Engineer: The target is a terminase from Pseudomonadota, possibly just one domain of it: MHLTKADLVAVERELCKRSLAHFARRAWHVLEPAAELKWGWALDAICLHLEAVTDGRITRLLMTVPPGSMKSLLTGVIWPAWEWGPRNMPEMRFVGTAHEEQLAIRDSRRCRDLIKSDWYQSLWPIELLSDLDGKREFGNTRKGVRQARSFTSMNVGRHTQNGLALCASVHPDAV

The starting nanobody, numbered sequentially like the target, is: QVQLVESGGGLVQPGRSLRLSCAASGYDISYSLMAWYRQAPGKQRELVASITSESDTMYADSVKGRFTISRDNGKNTVYLQMNSLKPEDTAVYYCNVFPLDYWGQGTQVTVSS

Predicted starting complex, target first:
């Protein structure tokens, strides 16, 4: 018996499957290669709550986070990518909304870029649909969709093939 | 930018020991799976050892019991302690943040009488 690349792939997949926080720390360097990761207990708490939503232990989760924060990145970018790949839930549908369309598009673009990255594809080879591969909406070959929408009240939504799970407000109204 | 610099190689007699170091910059290894690879002349690069962020280790059968991988996150550095070296351990040794495609120059280990 010898150690192979496949053994390392299996270990990394399992660690990411067990922990959104673990996946987020790995994904950070893909999303923000020049920026230092400052990880604290609040990010751990957010990851545990999002995992509970994924696992069905929480059906409604409300969080108010500043736009452009790591907390916003976790909910709008990293968590959908985590469900599709590490959790092997590629059928999940996500809606990200913001009071300004360009903010919603930014998060959708970053999620798509994370999934397309060499790092993500080397561990979870999710194939994106060529005819639904835009910044505003993209999908995979296994029925998953990530949408960006403009709306006056703000939510990040997650749903199965036949339902919507509402999780968090990413961009509170900044009037 | 990510940079990995391997050091500590050299020419040694069979049965002796070496300790390799891999210093990372531009990347915080604290949360990463780190690995050592080696490439002998005319052969493909092969995985030697790995260590998770939780310090769980795995080893190739050819080095198990002789090599020890470790990490010091405070120094952003990974080590490979190589004991009871054999001529077949002769190779260039590389460290890696798995599965990223970053390769430095490596450090040469030569085990010969």
């Amino acid at each position: 018996m010898h150690l192979t690349k496949a053994d390392l792939v299996a270990v990394e997949r399992e660690l990411c499957k067990r922990s959104l926080a673990h996946f987020a720390r790995r994904a950070w360097h893909v999303l923000e290669p020049a920026a230092e990761l400052k990880w604290g207990w609040a990010l751990d708490a957010i990851c545990l709550h999002l995992e509970a939503v994924t696992d069905g232990r929480i059906t409604r989760l409300l969080m108010t986070v500043p736009p452009g924060s790591m907390k916003s990145l976790l909910t709008g970018v990293i968590w959908p990518a985590w469900e599709w790949g590490p959790r092997n839930m590629p059928e999940m549908r996500f809606v990200g909304t913001a009071h300004e369309e360009q903010l919603a598009i930014r998060d959708s673009r970053r999620c798509r870029d994370l999934i397309k990255s060499d790092w993500y594809q080397s561990l979870w080879p999710i194939e994106l649909l060529s005819d639904l591969d835009g910044k505003r909406e993209f999908g995979n070959t296994r029925k998953g969709v990530r949408q960006a929408r403009s709306f006056t009240s703000m939510n990040v939504g997650r749903h199965t093939q036949n339902g919507l799970a509402l999780c968090a407000s990413v961009h509170p109204d900044a009037v | 930018q990510v940079q990995l610099v391997e050091s500590g190689g050299g020419l040694v007699q069979p049965g002796r020991s070496l300790r390799l170091s891999c210093a990372a910059s531009g990347y915080d290894i604290s949360y990463s799976l780190m690995a050592w690879y080696r490439q002998a002349p005319g052969k493909q690069r092969e995985l030697v050892a790995s260590i998770t962020s939780e310090s769980d280790t795995m080893y190739a059968d050819s080095v198990k019991g002789r090599f020890t991988i470790s990490r010091d996150n405070g120094k952003n550095t990974v080590y490979l302690q190589m004991n009871s070296l054999k001529p077949e351990d002769t190779a260039v040794y590389y460290c890696n943040v798995f599965p990223l495609d970053y390769w430095g120059q490596g450090t040469q280990v030569t085990v010969s009488s």

Analyst: No binder here has been made or tested, so all structures and outcomes are predictions.

Engineer: How does the binder's Phe98Pro edit compare with the starting parent?

Analyst: It probably underperforms by a wide margin. Phe98, in CDR3, packs against the target's helical Lys5, Leu8 and Val9. Proline shortens that reach and constrains the backbone, which may explain why no reliable pose emerges.

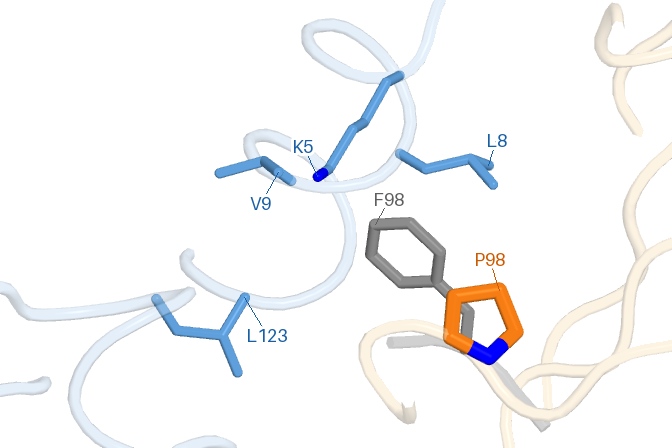
Phe98Pro overlaid on the parent's pose near target Lys5, Leu8, Val9 and Leu123, with the old side chain gray, the new orange and the target blue. Throughout, dashed lines are the polar contacts of just the one model drawn; the text counts only contacts that most of the models share.

Engineer: Say we make Phe98Gly. Gain, loss or no real change?

Analyst: A predicted loss, with uncertain placement. Glycine leaves no side chain to cover the target's Leu8 and Val9, presumably forfeiting hydrophobic packing.

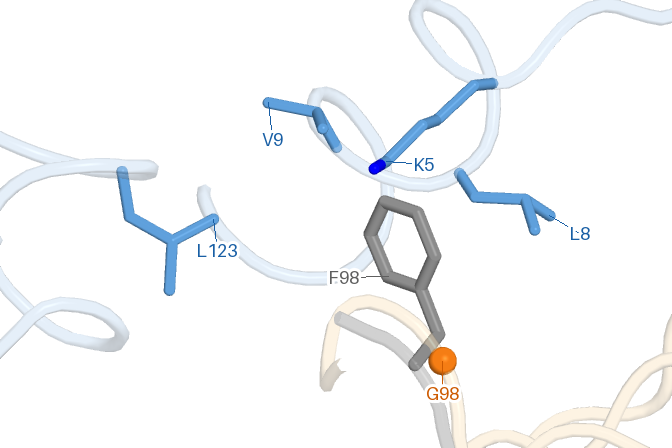
Phe98Gly with target Lys5, Leu8, Val9 and Leu123.

Engineer: Is binding diminished or enhanced with Tyr59Glu?

Analyst: Diminished, by prediction. Tyr59 in CDR2 only grazes the target's Leu3, yet the glutamate design has no dependable pose. So faint a contact doesn't explain the loss.

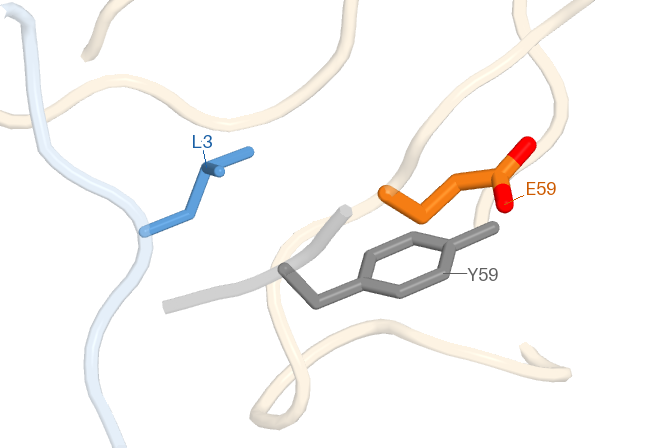
Tyr59Glu with target Leu3.

Engineer: Is Phe98Met enhancing, neutral or detrimental for affinity?

Analyst: Predicted detrimental, with the pose unresolved. Methionine is hydrophobic but flexible, and may be a poor substitute for a flat ring against the target's Lys5, Leu8 and Val9.

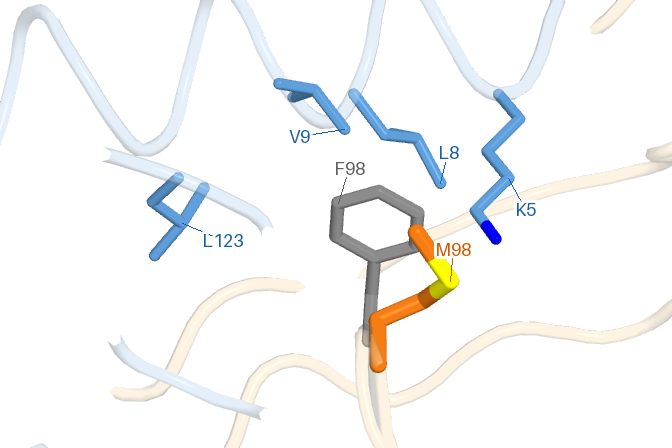
Phe98Met with target Lys5, Leu8, Val9 and Leu123.

Engineer: Does the binder attach better after Glu54Met?

Analyst: Yes, it is predicted to, and this becomes the parent. Glu54 in CDR2 brushes the target's Leu15 and His22; methionine brushes only Leu15. Elsewhere, binder Phe98 gains a backbone hydrogen bond with target Arg26. An uncharged side chain may suit the nearby leucine better, though the contact is light.

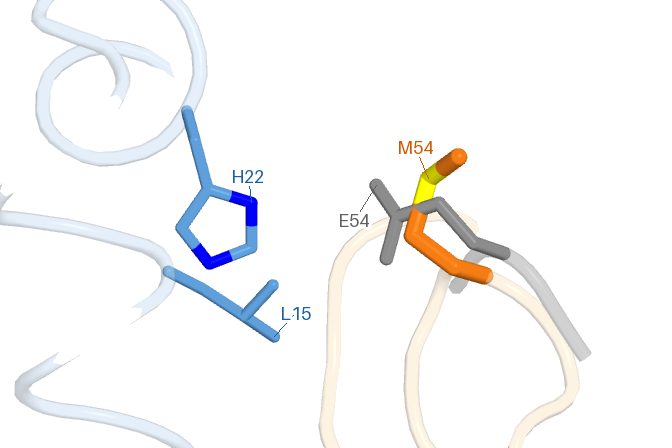
Glu54Met with target Leu15 and His22.

Engineer: How does Leu100Arg compare with that parent?

Analyst: It probably underperforms. Leu100 in CDR3 packs on the target's Trp119, whereas arginine lies against His29 instead. Giving up the tryptophan contact may cost more than the new one returns.

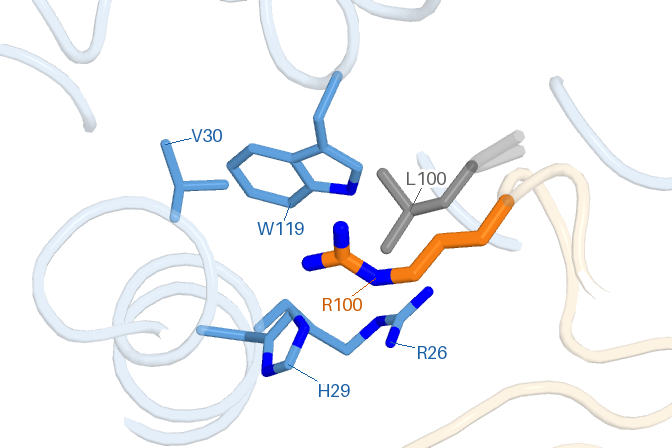
Leu100Arg with target Arg26, His29, Val30 and Trp119.

Engineer: Say we combine Met58Gln, Val97Ala and Pro99Gln. Gain or loss?

Analyst: A large predicted loss, with no trustworthy pose. In the parent, Met58 in CDR2 packs on target Leu3 and Val11. In CDR3, Val97 grazes target Arg26, and Pro99 rests on Trp119, Ser122 and Leu123. Losing proline could loosen the loop, but no edit can be singled out.

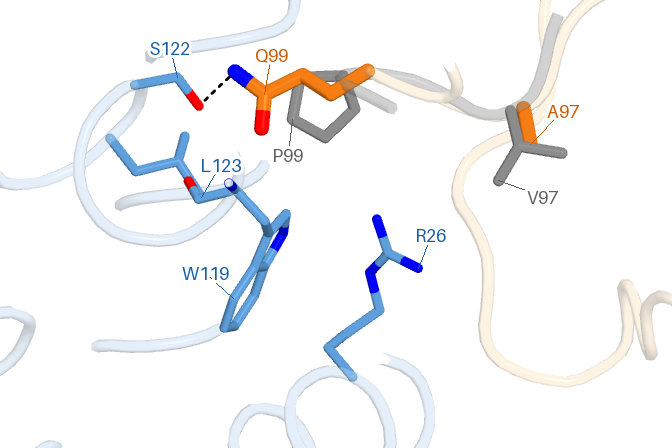
Pro99Gln and Val97Ala with target Arg26, Trp119, Ser122 and Leu123.

Engineer: Is binding diminished or enhanced with Leu33Asn, Ser50Gly and Phe98Asp?

Analyst: Sharply diminished, the prediction says, and placement is uncertain. Leu33 in CDR1, Ser50 in CDR2 and Phe98 all pack on the target's Leu8, with Leu33 also reaching Val11. Together, the polar replacements and glycine plausibly strip this hydrophobic patch of its partners.

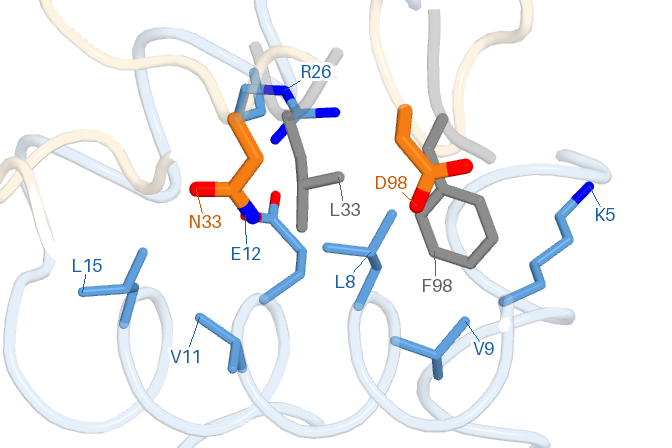
Phe98Asp and Leu33Asn with target Lys5, Leu8, Val9, Val11, Glu12, Leu15 and Arg26.

Engineer: How would you classify Phe98Val?

Analyst: Strongly detrimental to predicted affinity, with no settled pose. Valine is nonpolar, but probably too short to span the target's Lys5, Leu8 and Val9 as the ring does.

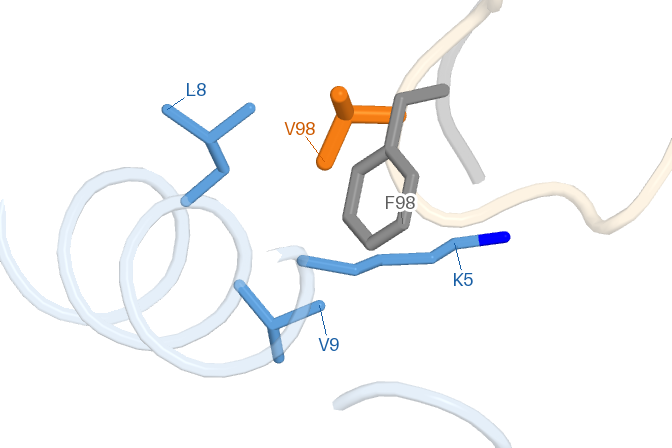
Phe98Val with target Lys5, Leu8 and Val9.

Engineer: Does the binder attach better after Phe98Gln?

Analyst: No, it is expected to attach far less well, and its position is unclear. Glutamine has more reach than valine, but its polar amide seems ill suited to the target's Leu8 and Val9.

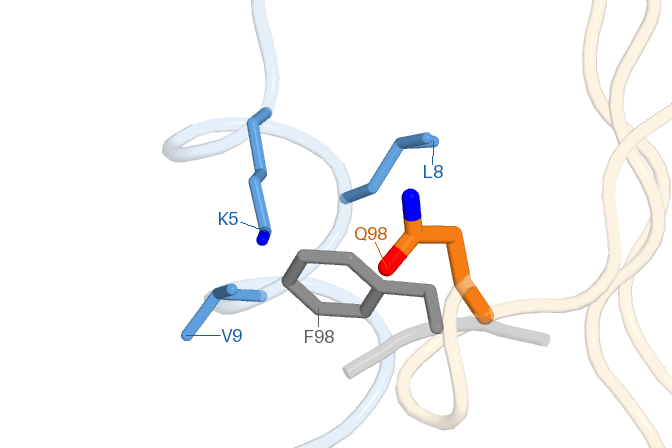
Phe98Gln with target Lys5, Leu8 and Val9.

Engineer: How does Phe98Leu measure up to the parent?

Analyst: It probably falls far short, again without a reliable pose. Even a sizeable hydrophobic residue fails to replace the ring on that target helix, suggesting that shape matters as well as greasiness.

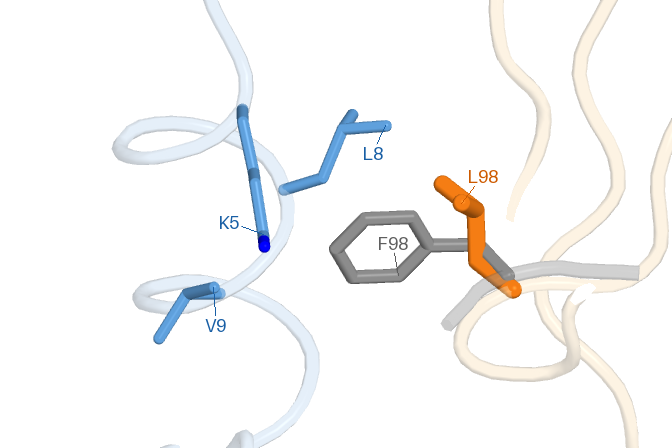
Phe98Leu overlaid on the parent's pose near target Lys5, Leu8 and Val9.

Engineer: Say we introduce Ser32Glu, Met58Gln and Leu100Arg together. Gain or loss?

Analyst: A predicted gain, and all three pass into the new parent. At CDR1 position 32, serine's hydrogen bond to target Arg26 becomes a salt bridge. Gln58 keeps target Leu3 but loses Val11, which binder Leu33 also loses. Arg100 now retains the contact with target Trp119 and hydrogen-bonds to Arg26's backbone, despite their like charges. Binder Tyr31 gains packing on target Leu37, and binder Tyr102 packs on and hydrogen-bonds to His29.

Glu32 may offset the crowding of positive charge, which would explain why Leu100Arg alone fares worse, but the credit belongs to the combination.

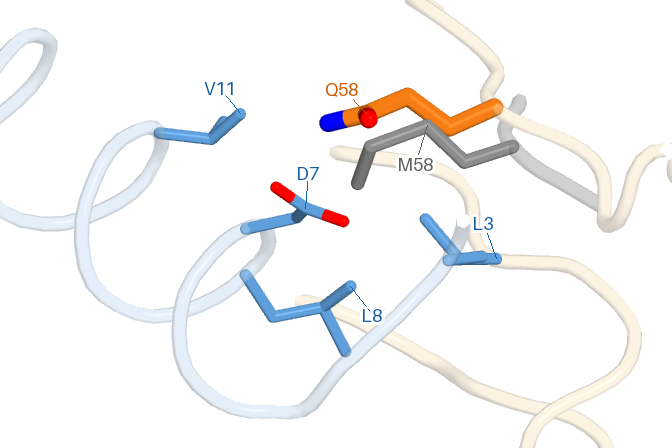
Met58Gln with target Leu3, Asp7, Leu8 and Val11.

Engineer: Is binding diminished or enhanced with Leu33Ile, Phe98Trp and Pro99Tyr?

Analyst: Greatly diminished, by prediction, with no convincing pose. The parent's Leu33 and Phe98 meet target Leu8, and its Pro99 meets Trp119. Bulkier rings in CDR3 and altered branching in CDR1 may overcrowd the fit, though their effects can't be separated.

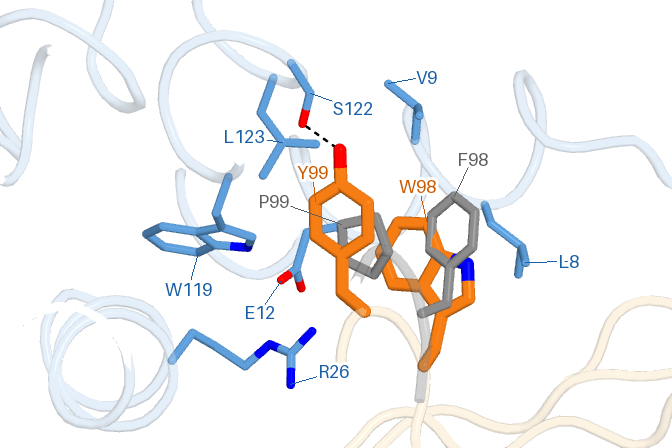
Phe98Trp and Pro99Tyr with target Leu8, Val9, Glu12, Arg26, Trp119, Ser122 and Leu123.

Engineer: How would you classify Leu33Trp, Met54Val and Pro99Asp together?

Analyst: Strongly detrimental in the prediction, leaving the pose in doubt. The original residues pack on target Leu8, Leu15 and Trp119, respectively. Tryptophan could be too bulky, valine too short or aspartate too polar; any might contribute.

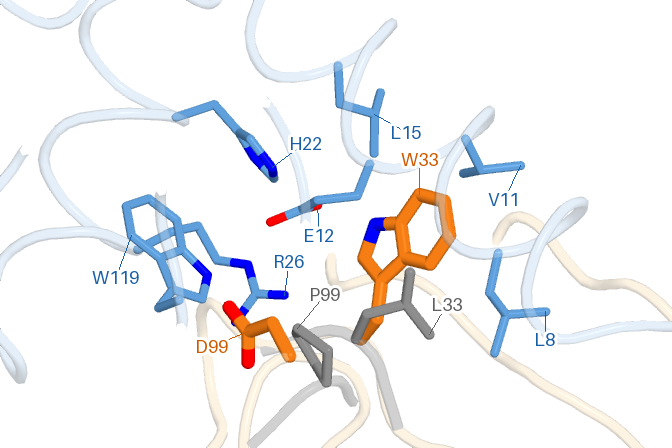
Leu33Trp and Pro99Asp overlaid on the parent's pose near target Leu8, Val11, Glu12, Leu15, His22, Arg26 and Trp119.

Engineer: Does the binder attach better after Ser53Asn?

Analyst: No, it is predicted to attach much less well. Ser53 in CDR2 just skims the target's His22, and asparagine skims both His22 and Leu15. These contacts don't account for so large a drop.

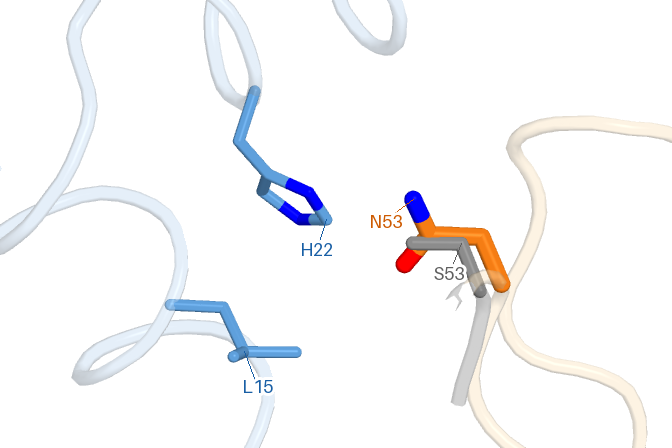
Ser53Asn with target Leu15 and His22.

Engineer: How does Leu33Ala compare with the parent?

Analyst: It probably outperforms it, and is carried forward. Leucine packs on target Leu8, while alanine packs on Glu12. Binder Gln58 gains packing on target Asp7 and a hydrogen bond to its backbone, and binder Arg100 adds packing on His29. The smaller side chain may let the surfaces settle closer.

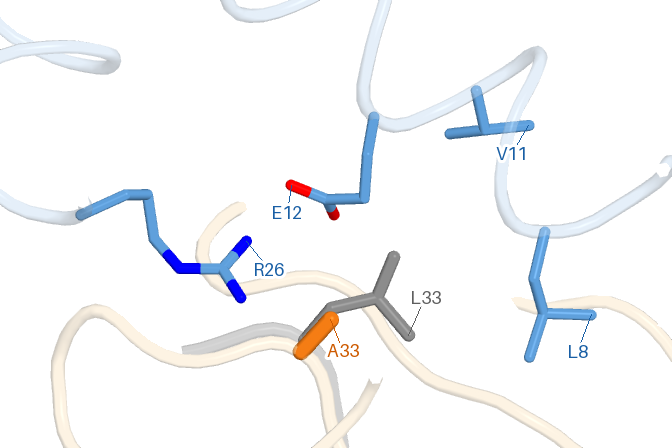
Leu33Ala with target Leu8, Val11, Glu12 and Arg26.

Engineer: Say we make Arg100Asn. Gain or loss?

Analyst: A large predicted loss. Arginine hydrogen-bonds to the backbone of target Arg26 and packs on His29 and Trp119; asparagine merely grazes Trp119. The charge repulsion disappears, but apparently so does the reach needed for those contacts.

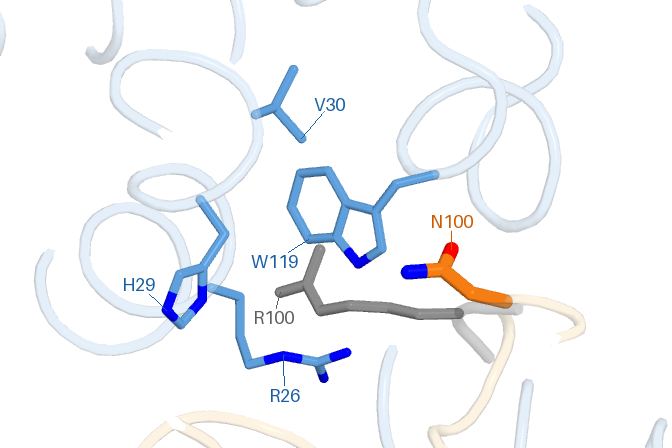
Arg100Asn with target Arg26, His29, Val30 and Trp119.

Engineer: Which design is best overall?

Analyst: The one carrying Ser32Glu, Leu33Ala, Glu54Met, Met58Gln and Leu100Arg. It is predicted to bind far better than the start, with a confidently modelled interface.

Its sequence is: QVQLVESGGGLVQPGRSLRLSCAASGYDISYEAMAWYRQAPGKQRELVASITSMSDTQYADSVKGRFTISRDNGKNTVYLQMNSLKPEDTAVYYCNVFPRDYWGQGTQVTVSS

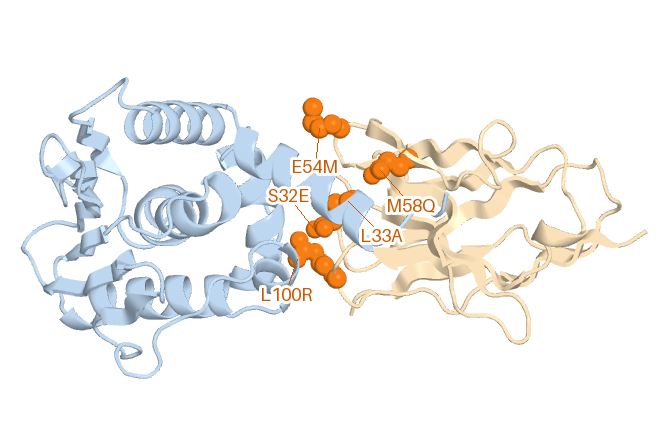
The final complex, with the target pale blue, the binder pale orange and side chains that differ from the start as orange spheres.

Engineer: What does this target want from a binder?

Analyst: The predictions favor hydrophobic cover for the target's Leu3, Leu8 and Val9, above all from binder Phe98, supported by framework Leu47 and by Ser50. Binder Pro99 rests on target Trp119, Tyr27 and Tyr102 meet His29, Tyr31 covers Arg25 and Leu37, and framework Asp61 hydrogen-bonds to Met1.

Around target Arg26, they favor an acidic residue at binder position 32 and a long arginine at 100, adopted together with Gln58, which goes on to hydrogen-bond to target Asp7. They also favor a small alanine at binder position 33, and methionine over glutamate at 54, near target Leu15.

They argue against replacing the binder's Phe98, shortening Arg100 to asparagine, or introducing Leu100Arg alone. Changing Pro99 looks risky, though it is only tried in combinations. Tyr59Glu and Ser53Asn are also disfavored, so a residue with little target contact is not necessarily free to change.